# Nanobody mutations at a helical face of a Rhodocyclales response regulator

A methionine, whose flexible, nonpolar side chain can fit many packing partners, marks the helical site examined here on a response regulator from Rhodocyclales (the sequence may represent a single domain).

Target sequence: MPSPATILLVDDSRASRMLCASVMRSQRPDLNLLEAGNGEAALEILSTARPDLAVLDMNMPGISGLELAEKIRVSHPDITLALLTANVQEAIQRRAAGLGVRFFRKPIGEAVISDILQLLD

Starting nanobody (VHH) sequence: QVQLQESGGGLVQAGGSLRLSCAASGTEGRIALSGWYRQAPGKERELVASIISDGTTEYADSVKGRFTISRDNAKNTVYLQMNSLKPEDTAVYYCAVLEGSDSSEFDVDEYWGQGTQVTVSS

Computed backbone of the complex, before any changes:
């Protein structure tokens, strides 16, 4: 039996995390989801857990999703990273690509969630 | 500003049934998720059942086969049918609604009911 995949979902909005989690489980019922409301909480989780995929919201208080991705790439180079952003500036795209981070444009819907989950395959 | 009106809680004997209702009013956007969460004393609030906009449902393992969530979109009302109730189901049950302000499915605001007590006596 394959082990359930583990996703770390990082977003400062509890409502957004609740909805994302529900949609993700509706598409893959056996997912193990870890949640963090900010970058510090995410890094604390990563000190004891090793998710297969981390989904990072770009706009958060404190460190941004991109800054968090940079830190994660240093400490956990093998975790698959997805970055969510409303604005697709060329400089941000280049930085994400340089980190090996998959970029997804907001607003998020069921199709975007499906694409994110395909990173596990 | 979404307002939630819960009903249907109360005291019931083990093995009995209750039906909870949650009517949402004041909605201006679309309802992305409706659901029921519960909190027993000394425990964290946990998902009981939810239904998302496309009709897909999710249930906590502890209630599968006993509880059924349903939705009446015309009335903006979500229901939880609770059968074969056990003392372990005793908790305050909260209705939750996530509403998007426009076409964005995941830019949502959360709204919670005041909670309704369900007590299952052995």
């Amino acid at each position: 039996m394959p082990s359930p995949a583990t996703i770390l979902l990082v977003d400062d909005s509890r409502a957004s995390r609740m909805l994302c989690a529900s949609v993700m489980r509706s598409q893959r019922p056996d997912l193990n989801l870890l949640e963090a409301g900010n970058g510090e909480a995410a890094l604390e989780i990563l000190s004891t857990a090793r998710p297969d995929l981390a989904v990072l919201d770009m706009n958060m208080p404190g460190i941004s999703g991109l800054e968090l991705a940079e830190k994660i790439r240093v400490s956990h180079p093998d975790i698959t990273l997805a970055l969510l952003t409303a604005n697709v500036q060329e400089a941000i795209q280049r930085r994400a690509a340089g980190l090996g981070v998959r970029f997804f444009r907001k607003p998020i819907g069921e199709a975007v969630i499906s694409d994110i989950l395909q990173l596990l395959d | 500003q979404v307002q939630l009106q819960e009903s249907g809680g109360g005291l019931v004997q083990a093995g009995g049934s209750l039906r909870l209702s949650c009517a949402a009013s004041g909605t201006e956007g679309r309802i992305a998720l409706s659901g029921w969460y519960r909190q027993a004393p000394g425990k964290e609030r946990e998902l009981v059942a939810s239904i998302i906009s496309d009709g897909t449902t999710e249930y906590a393992d502890s209630v599968k086969g006993r509880f059924t969530i349903s939705r009446d979109n015309a009335k903006n009302t979500v229901y939880l049918q609770m059968n074969s109730l056990k003392p372990e189901d005793t908790a305050v049950y909260y209705c939750a609604v996530l509403e998007g302000s426009d076409s964005s499915e995941f830019d949502v605001d959360e709204y919670w009911g005041q909670g309704t007590q369900v007590t299952v006596s052995s």

None of the nanobodies was made or assayed; all structures and binding effects were computed. Numbering is sequential along each chain rather than by an antibody scheme. Each step was compared with the parent sequence, the best design up to that point.

The methionine, target M18, initially lay against binder Y37, L98 and W112, while neighboring target L19 met CDR1 and CDR3. Binder E110 and E58 formed salt bridges with target R14 and R25, respectively. The target has an E110 of its own.

## Step 1: I52F/D54H

In CDR2, I52 grazed target S22, V23 and S26, and D54 lay near the like-charged target E110. The double mutant ranked worse and was dropped. It had no reliable pose, possibly because the site could not accommodate one or both new rings.

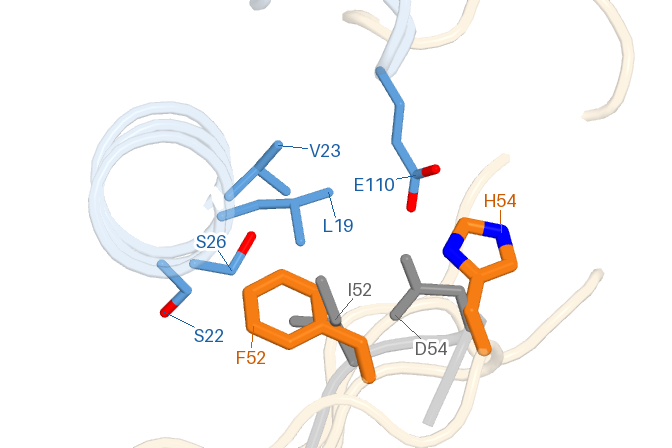
I52F/D54H overlaid on the parent pose near target S22, V23, S26 and E110, with old side chains gray, new ones orange and target residues blue. Only one of the repeated predictions is pictured each time, with dashes for its possible hydrogen bonds; the text follows the consensus of the predictions, so the two can differ.

## Step 2: L98V

CDR3 residue L98 packed against target A15, M18 and L19. With valine the modelled interface improved, and the mutation entered the parent sequence. V98 kept A15 and M18 but released L19. Binder I52 gained target S22, binder E110 hydrogen-bonded to the target A15 backbone, and binder F106 left target L19, C20 and V23 for A86. The shorter side chain may have let the nanobody settle differently against the helix.

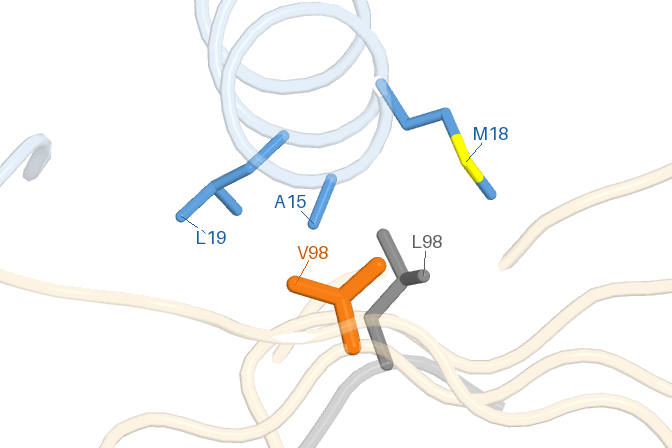
L98V beside target A15, M18 and L19.

## Step 3: L33Q

L33 in CDR1 rested on target M18 and L19. Glutamine made a far poorer predicted binder and was rejected. No dependable pose emerged, plausibly because a polar amide was ill suited to this hydrophobic patch.

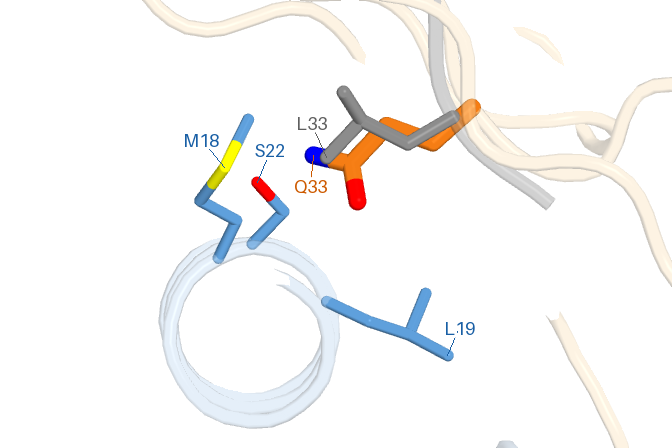
L33Q overlaid on the parent pose near target M18, L19 and S22.

## Step 4: A96S

A96, at the base of CDR3, only brushed target M18. The serine variant ranked far worse and was discarded. Its placement was uncertain, and so marginal a contact does not explain the size of the effect.

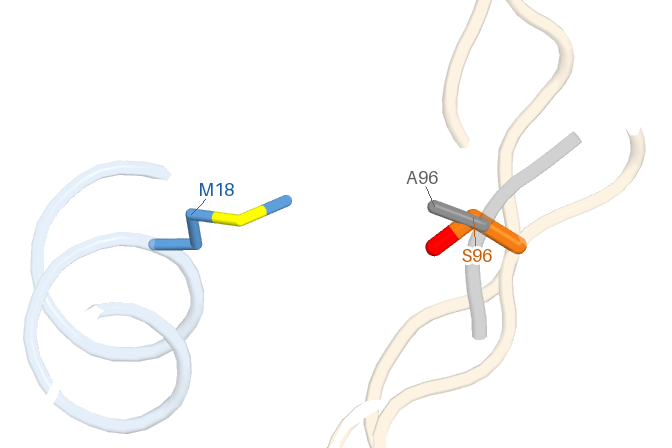
A96S beside target M18.

## Step 5: L33A/E58H

Binder L33 covered target M18 and L19, while E58 in CDR2 packed and ion-paired with target R25. The modelled interface deteriorated sharply, so the parent was kept. The variant could not be placed with confidence. Loss of nonpolar bulk, of the salt bridge, or of both could have been responsible.

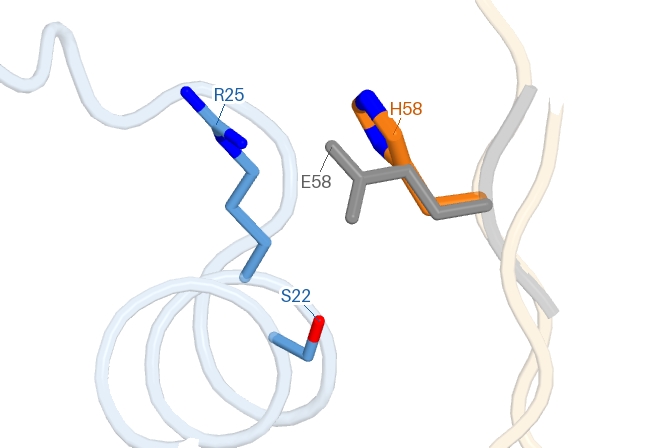
E58H overlaid on the parent pose near target S22 and R25.

## Step 6: D54A/V108I

Binder D54 sat near target E110, and V108 in CDR3 touched target A15. Predicted binding was essentially unchanged, and neither mutation was retained. A54 packed against target E110, I108 reached target A15 and S16, and binder E110 packed on target R14. Charge relief and added packing thus brought no evident net benefit.

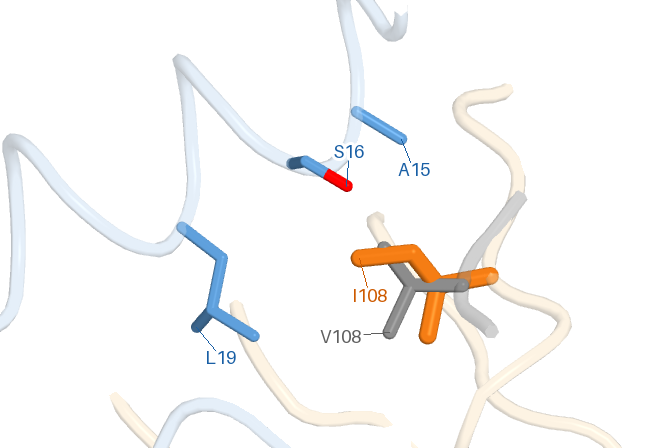
V108I beside target A15, S16 and L19.

## Step 7: A32I/F106Y

A32 in CDR1 contacted target L19, and F106 in CDR3 lay against target A86 and K106. The variant was predicted to bind more weakly and was set aside. The pose shifted: Y106 kept the same partners, but I32 met target S64 instead of L19, and binder I52 lost target S22. The β-branched isoleucine may have fitted poorly, although the tyrosine could also have contributed.

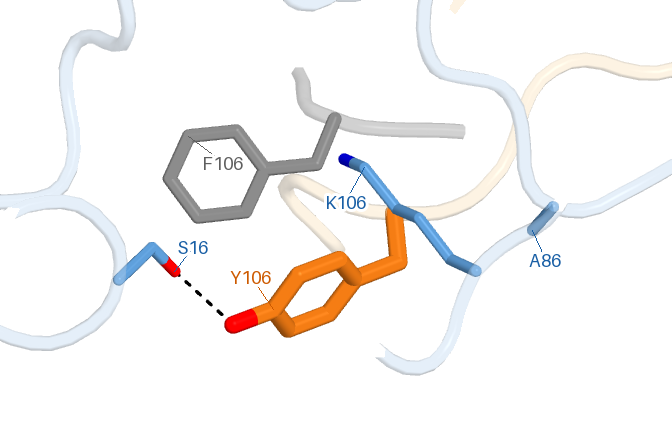
F106Y near target S16, A86 and K106, with the parent overlaid on the new pose.

## Step 8: A32L

Binder A32, still against target L19, was next mutated alone. Leucine was expected to enhance affinity and was carried forward. L32 kept the L19 contact, while binder E110 gained packing on target R14 and binder F106 lost target A86. Leucine probably covered L19 more fully than alanine, with its branch farther from the backbone than in isoleucine.

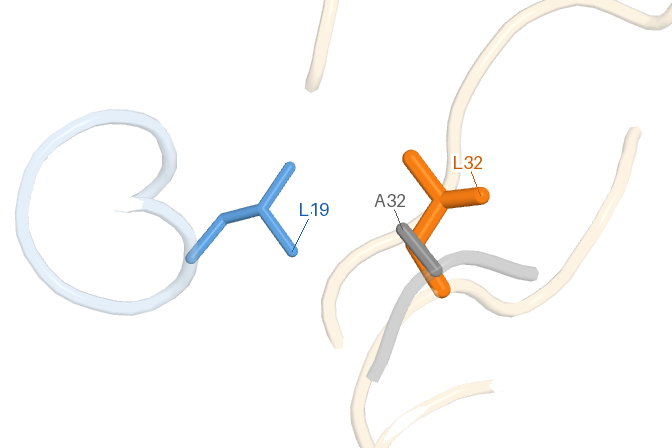
A32L beside target L19.

## Step 9: S104D

S104 in CDR3 made only glancing contact with target P107. Aspartate ranked about level with the parent and was not adopted. D104 had no persistent partner, suggesting that its charge remained in solvent.

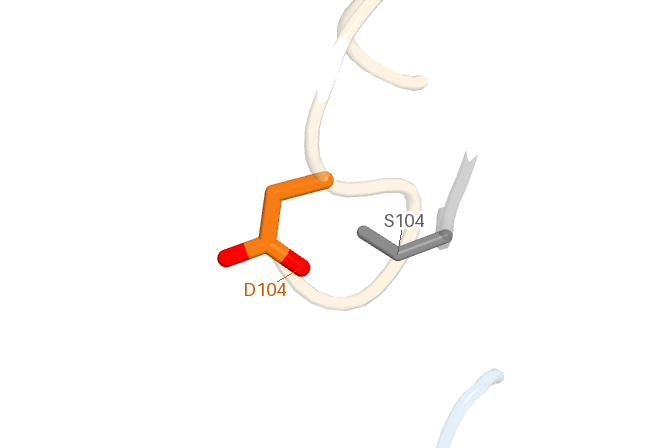
S104D with the parent overlaid on the new pose and no target residue close enough to draw.

## Step 10: E58Y/V108L

Binder E58 still formed its salt bridge with target R25, and V108 contacted target A15 and S16. This variant was predicted to bind more tightly and became the parent sequence. Y58 packed on target R25 and P29, and L108 added target L19. Binder L47 also met R25, and binder F106 regained target A86. Broader packing apparently outweighed the lost ion pair, though the two contributions were not separated.

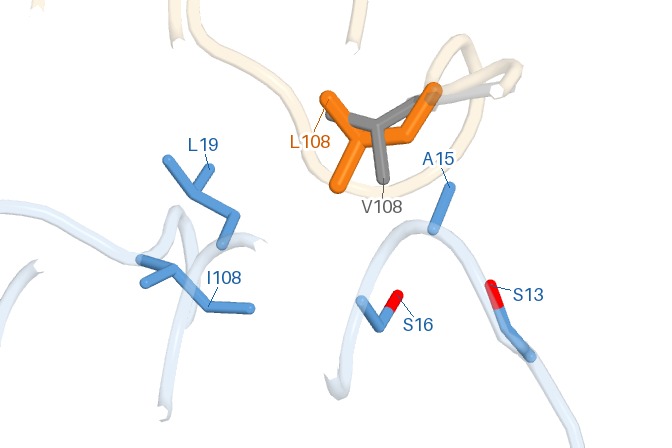
V108L beside target A15, S16 and L19.

## Step 11: L33M/S104Y

Binder L33 now spanned target M18, L19 and S22, whereas S104 skimmed target P107. Together the mutations gave a better predicted binder, and both were kept. M33 packed only on S22, Y104 found no lasting partner, and binder I52 gained target S26. Flexible methionine may have eased the neighboring packing, but the contacts do not clearly account for the gain.

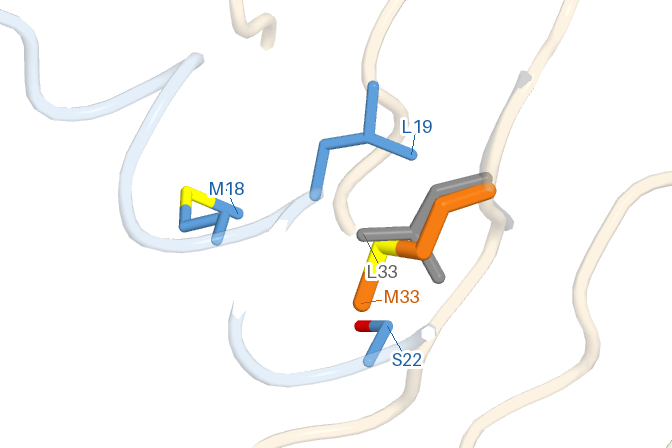
L33M beside target M18, L19 and S22.

## Step 12: I52L/D54S

Binder I52 lay on target S22 and S26, and D54 remained near target E110. The modelled interface improved, and the pair joined the parent sequence. L52 packed on target V23 and E110, and S54 hydrogen-bonded to that glutamate. Binder S50 gained a hydrogen bond to target S22 and binder Y58 reached target S26, while binder L47, T56 and L108 lost target R25, S26 and L19, respectively. Since removing the charge in step 6 brought no net gain, the new hydrogen bonds or the repacking probably mattered.

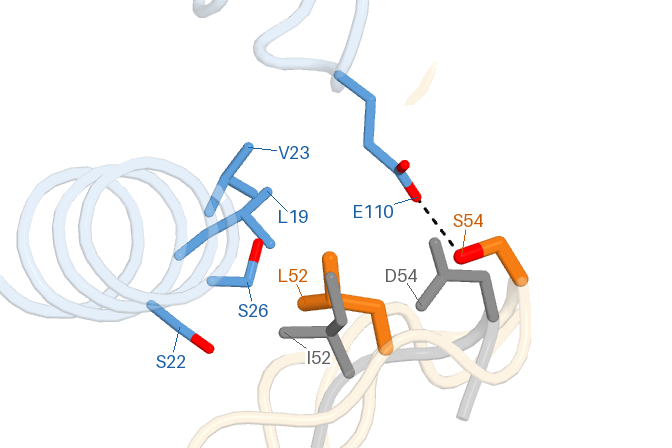
I52L/D54S near target S22, V23, S26 and E110.

## Step 13: Y104I

Binder Y104 had no stable contact with the target. Isoleucine left expected affinity much the same, so tyrosine stayed. I104 was equally unengaged, consistent with a position outside the interface.

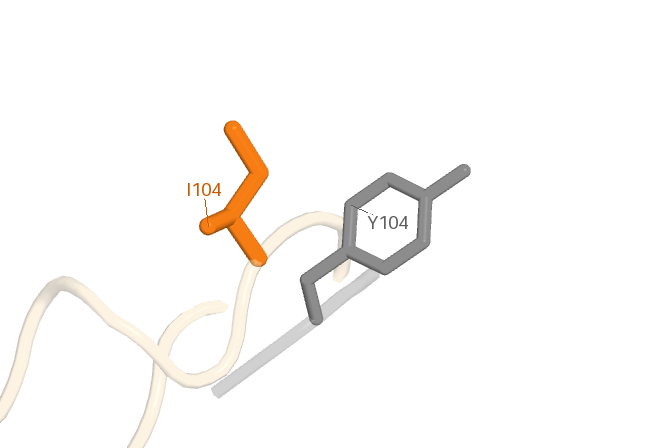
Y104I, with no target residue close enough to draw.

## Step 14: L52D/F106I

Binder L52 contacted target V23 and E110, and F106 now rested on target P107. The combination was expected to reduce affinity and was not kept. I106 packed on target A86 and P107, while D52 hydrogen-bonded to target S26 but lay near target E110. Binder M33, L47 and T56 gained packing, yet binder S50 lost its bond to target S22 and binder Y58 lost S26. Charge repulsion and lost V23 packing were plausible causes, although I106 could not be excluded.

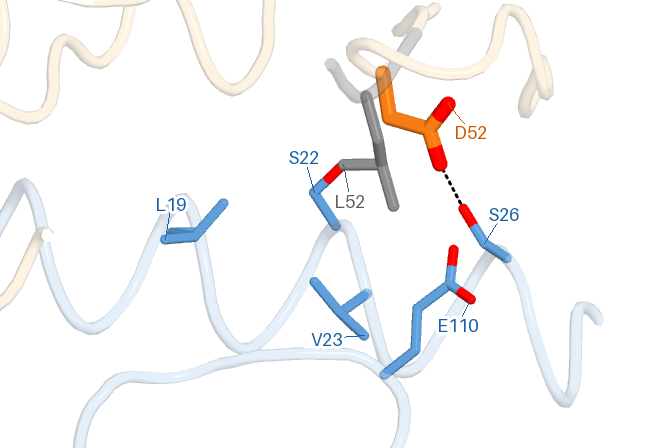
L52D near target V23, S26 and E110.

## Step 15: L32T/L52A

Binder L32 lay against target L19, and L52 against target V23 and E110. The double mutant ranked far worse and was abandoned. It lacked a credible pose, probably because shrinking both leucines removed too much hydrophobic surface.

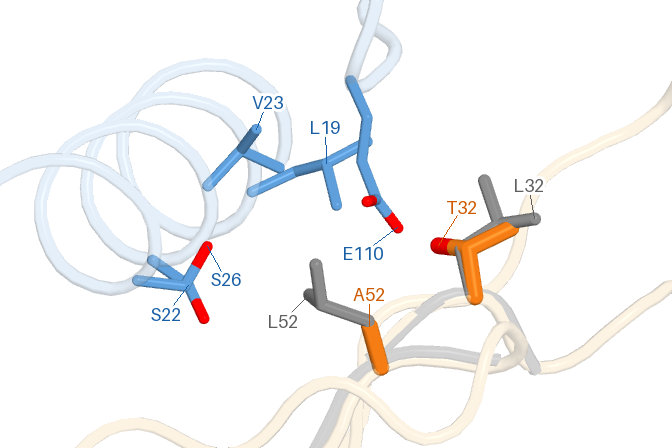
L32T/L52A overlaid on the parent pose near target L19, V23 and E110.

## Step 16: M33D

Binder M33 packed on target S22. With aspartate the modelled interface deteriorated severely, and methionine was retained. No convincing pose was found; as with glutamine in step 3, a polar group beside target M18 and L19 was probably costly to bury.

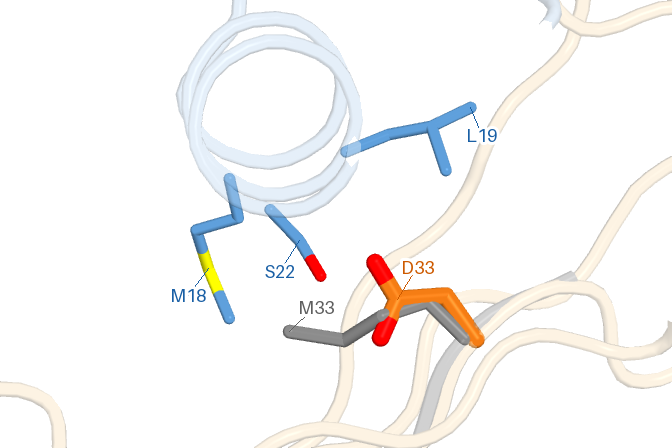
M33D overlaid on the parent pose near target M18, L19 and S22.

## Final design

The best design overall came from step 12 and carried A32L/L33M/I52L/D54S/E58Y/L98V/S104Y/V108L. It ranked far better than the starting nanobody, and its interface was predicted with confidence.

Final sequence: QVQLQESGGGLVQAGGSLRLSCAASGTEGRILMSGWYRQAPGKERELVASILSSGTTYYADSVKGRFTISRDNAKNTVYLQMNSLKPEDTAVYYCAVVEGSDSYEFDLDEYWGQGTQVTVSS

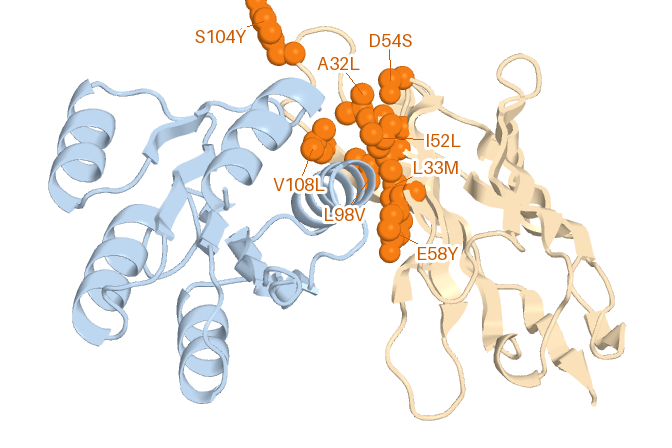
The final complex, with the target pale blue, the binder pale orange and side chains that differ from the start as orange spheres.

## What the predictions favored at this site

The predictions favored nonpolar coverage of the target helix bearing A15, M18, L19 and V23. Single mutations supported leucine at binder position 32, against L19, and the compact valine at 98, against A15 and M18. Position 33 suited methionine or leucine. Binder Y37 and W112 also covered M18, and binder E110 hydrogen-bonded to the A15 backbone, though these three were never varied.

Paired mutations supported leucines at binder positions 52 and 108 and a tyrosine at 58, lying across target R25, S26 and P29. Small hydroxyl side chains suited the polar partners: binder S54 and T56 hydrogen-bonded to target E110, and binder S50 to target S22. Binder F106 finished on target P107, while position 104 appeared permissive.

The clearest features to avoid were glutamine or aspartate at binder position 33 and serine at 96. On the weaker evidence of double mutants, the predictions also disfavored β-branched residues at 32, alanine at 33, and bulky aromatic, very small or acidic side chains at 52.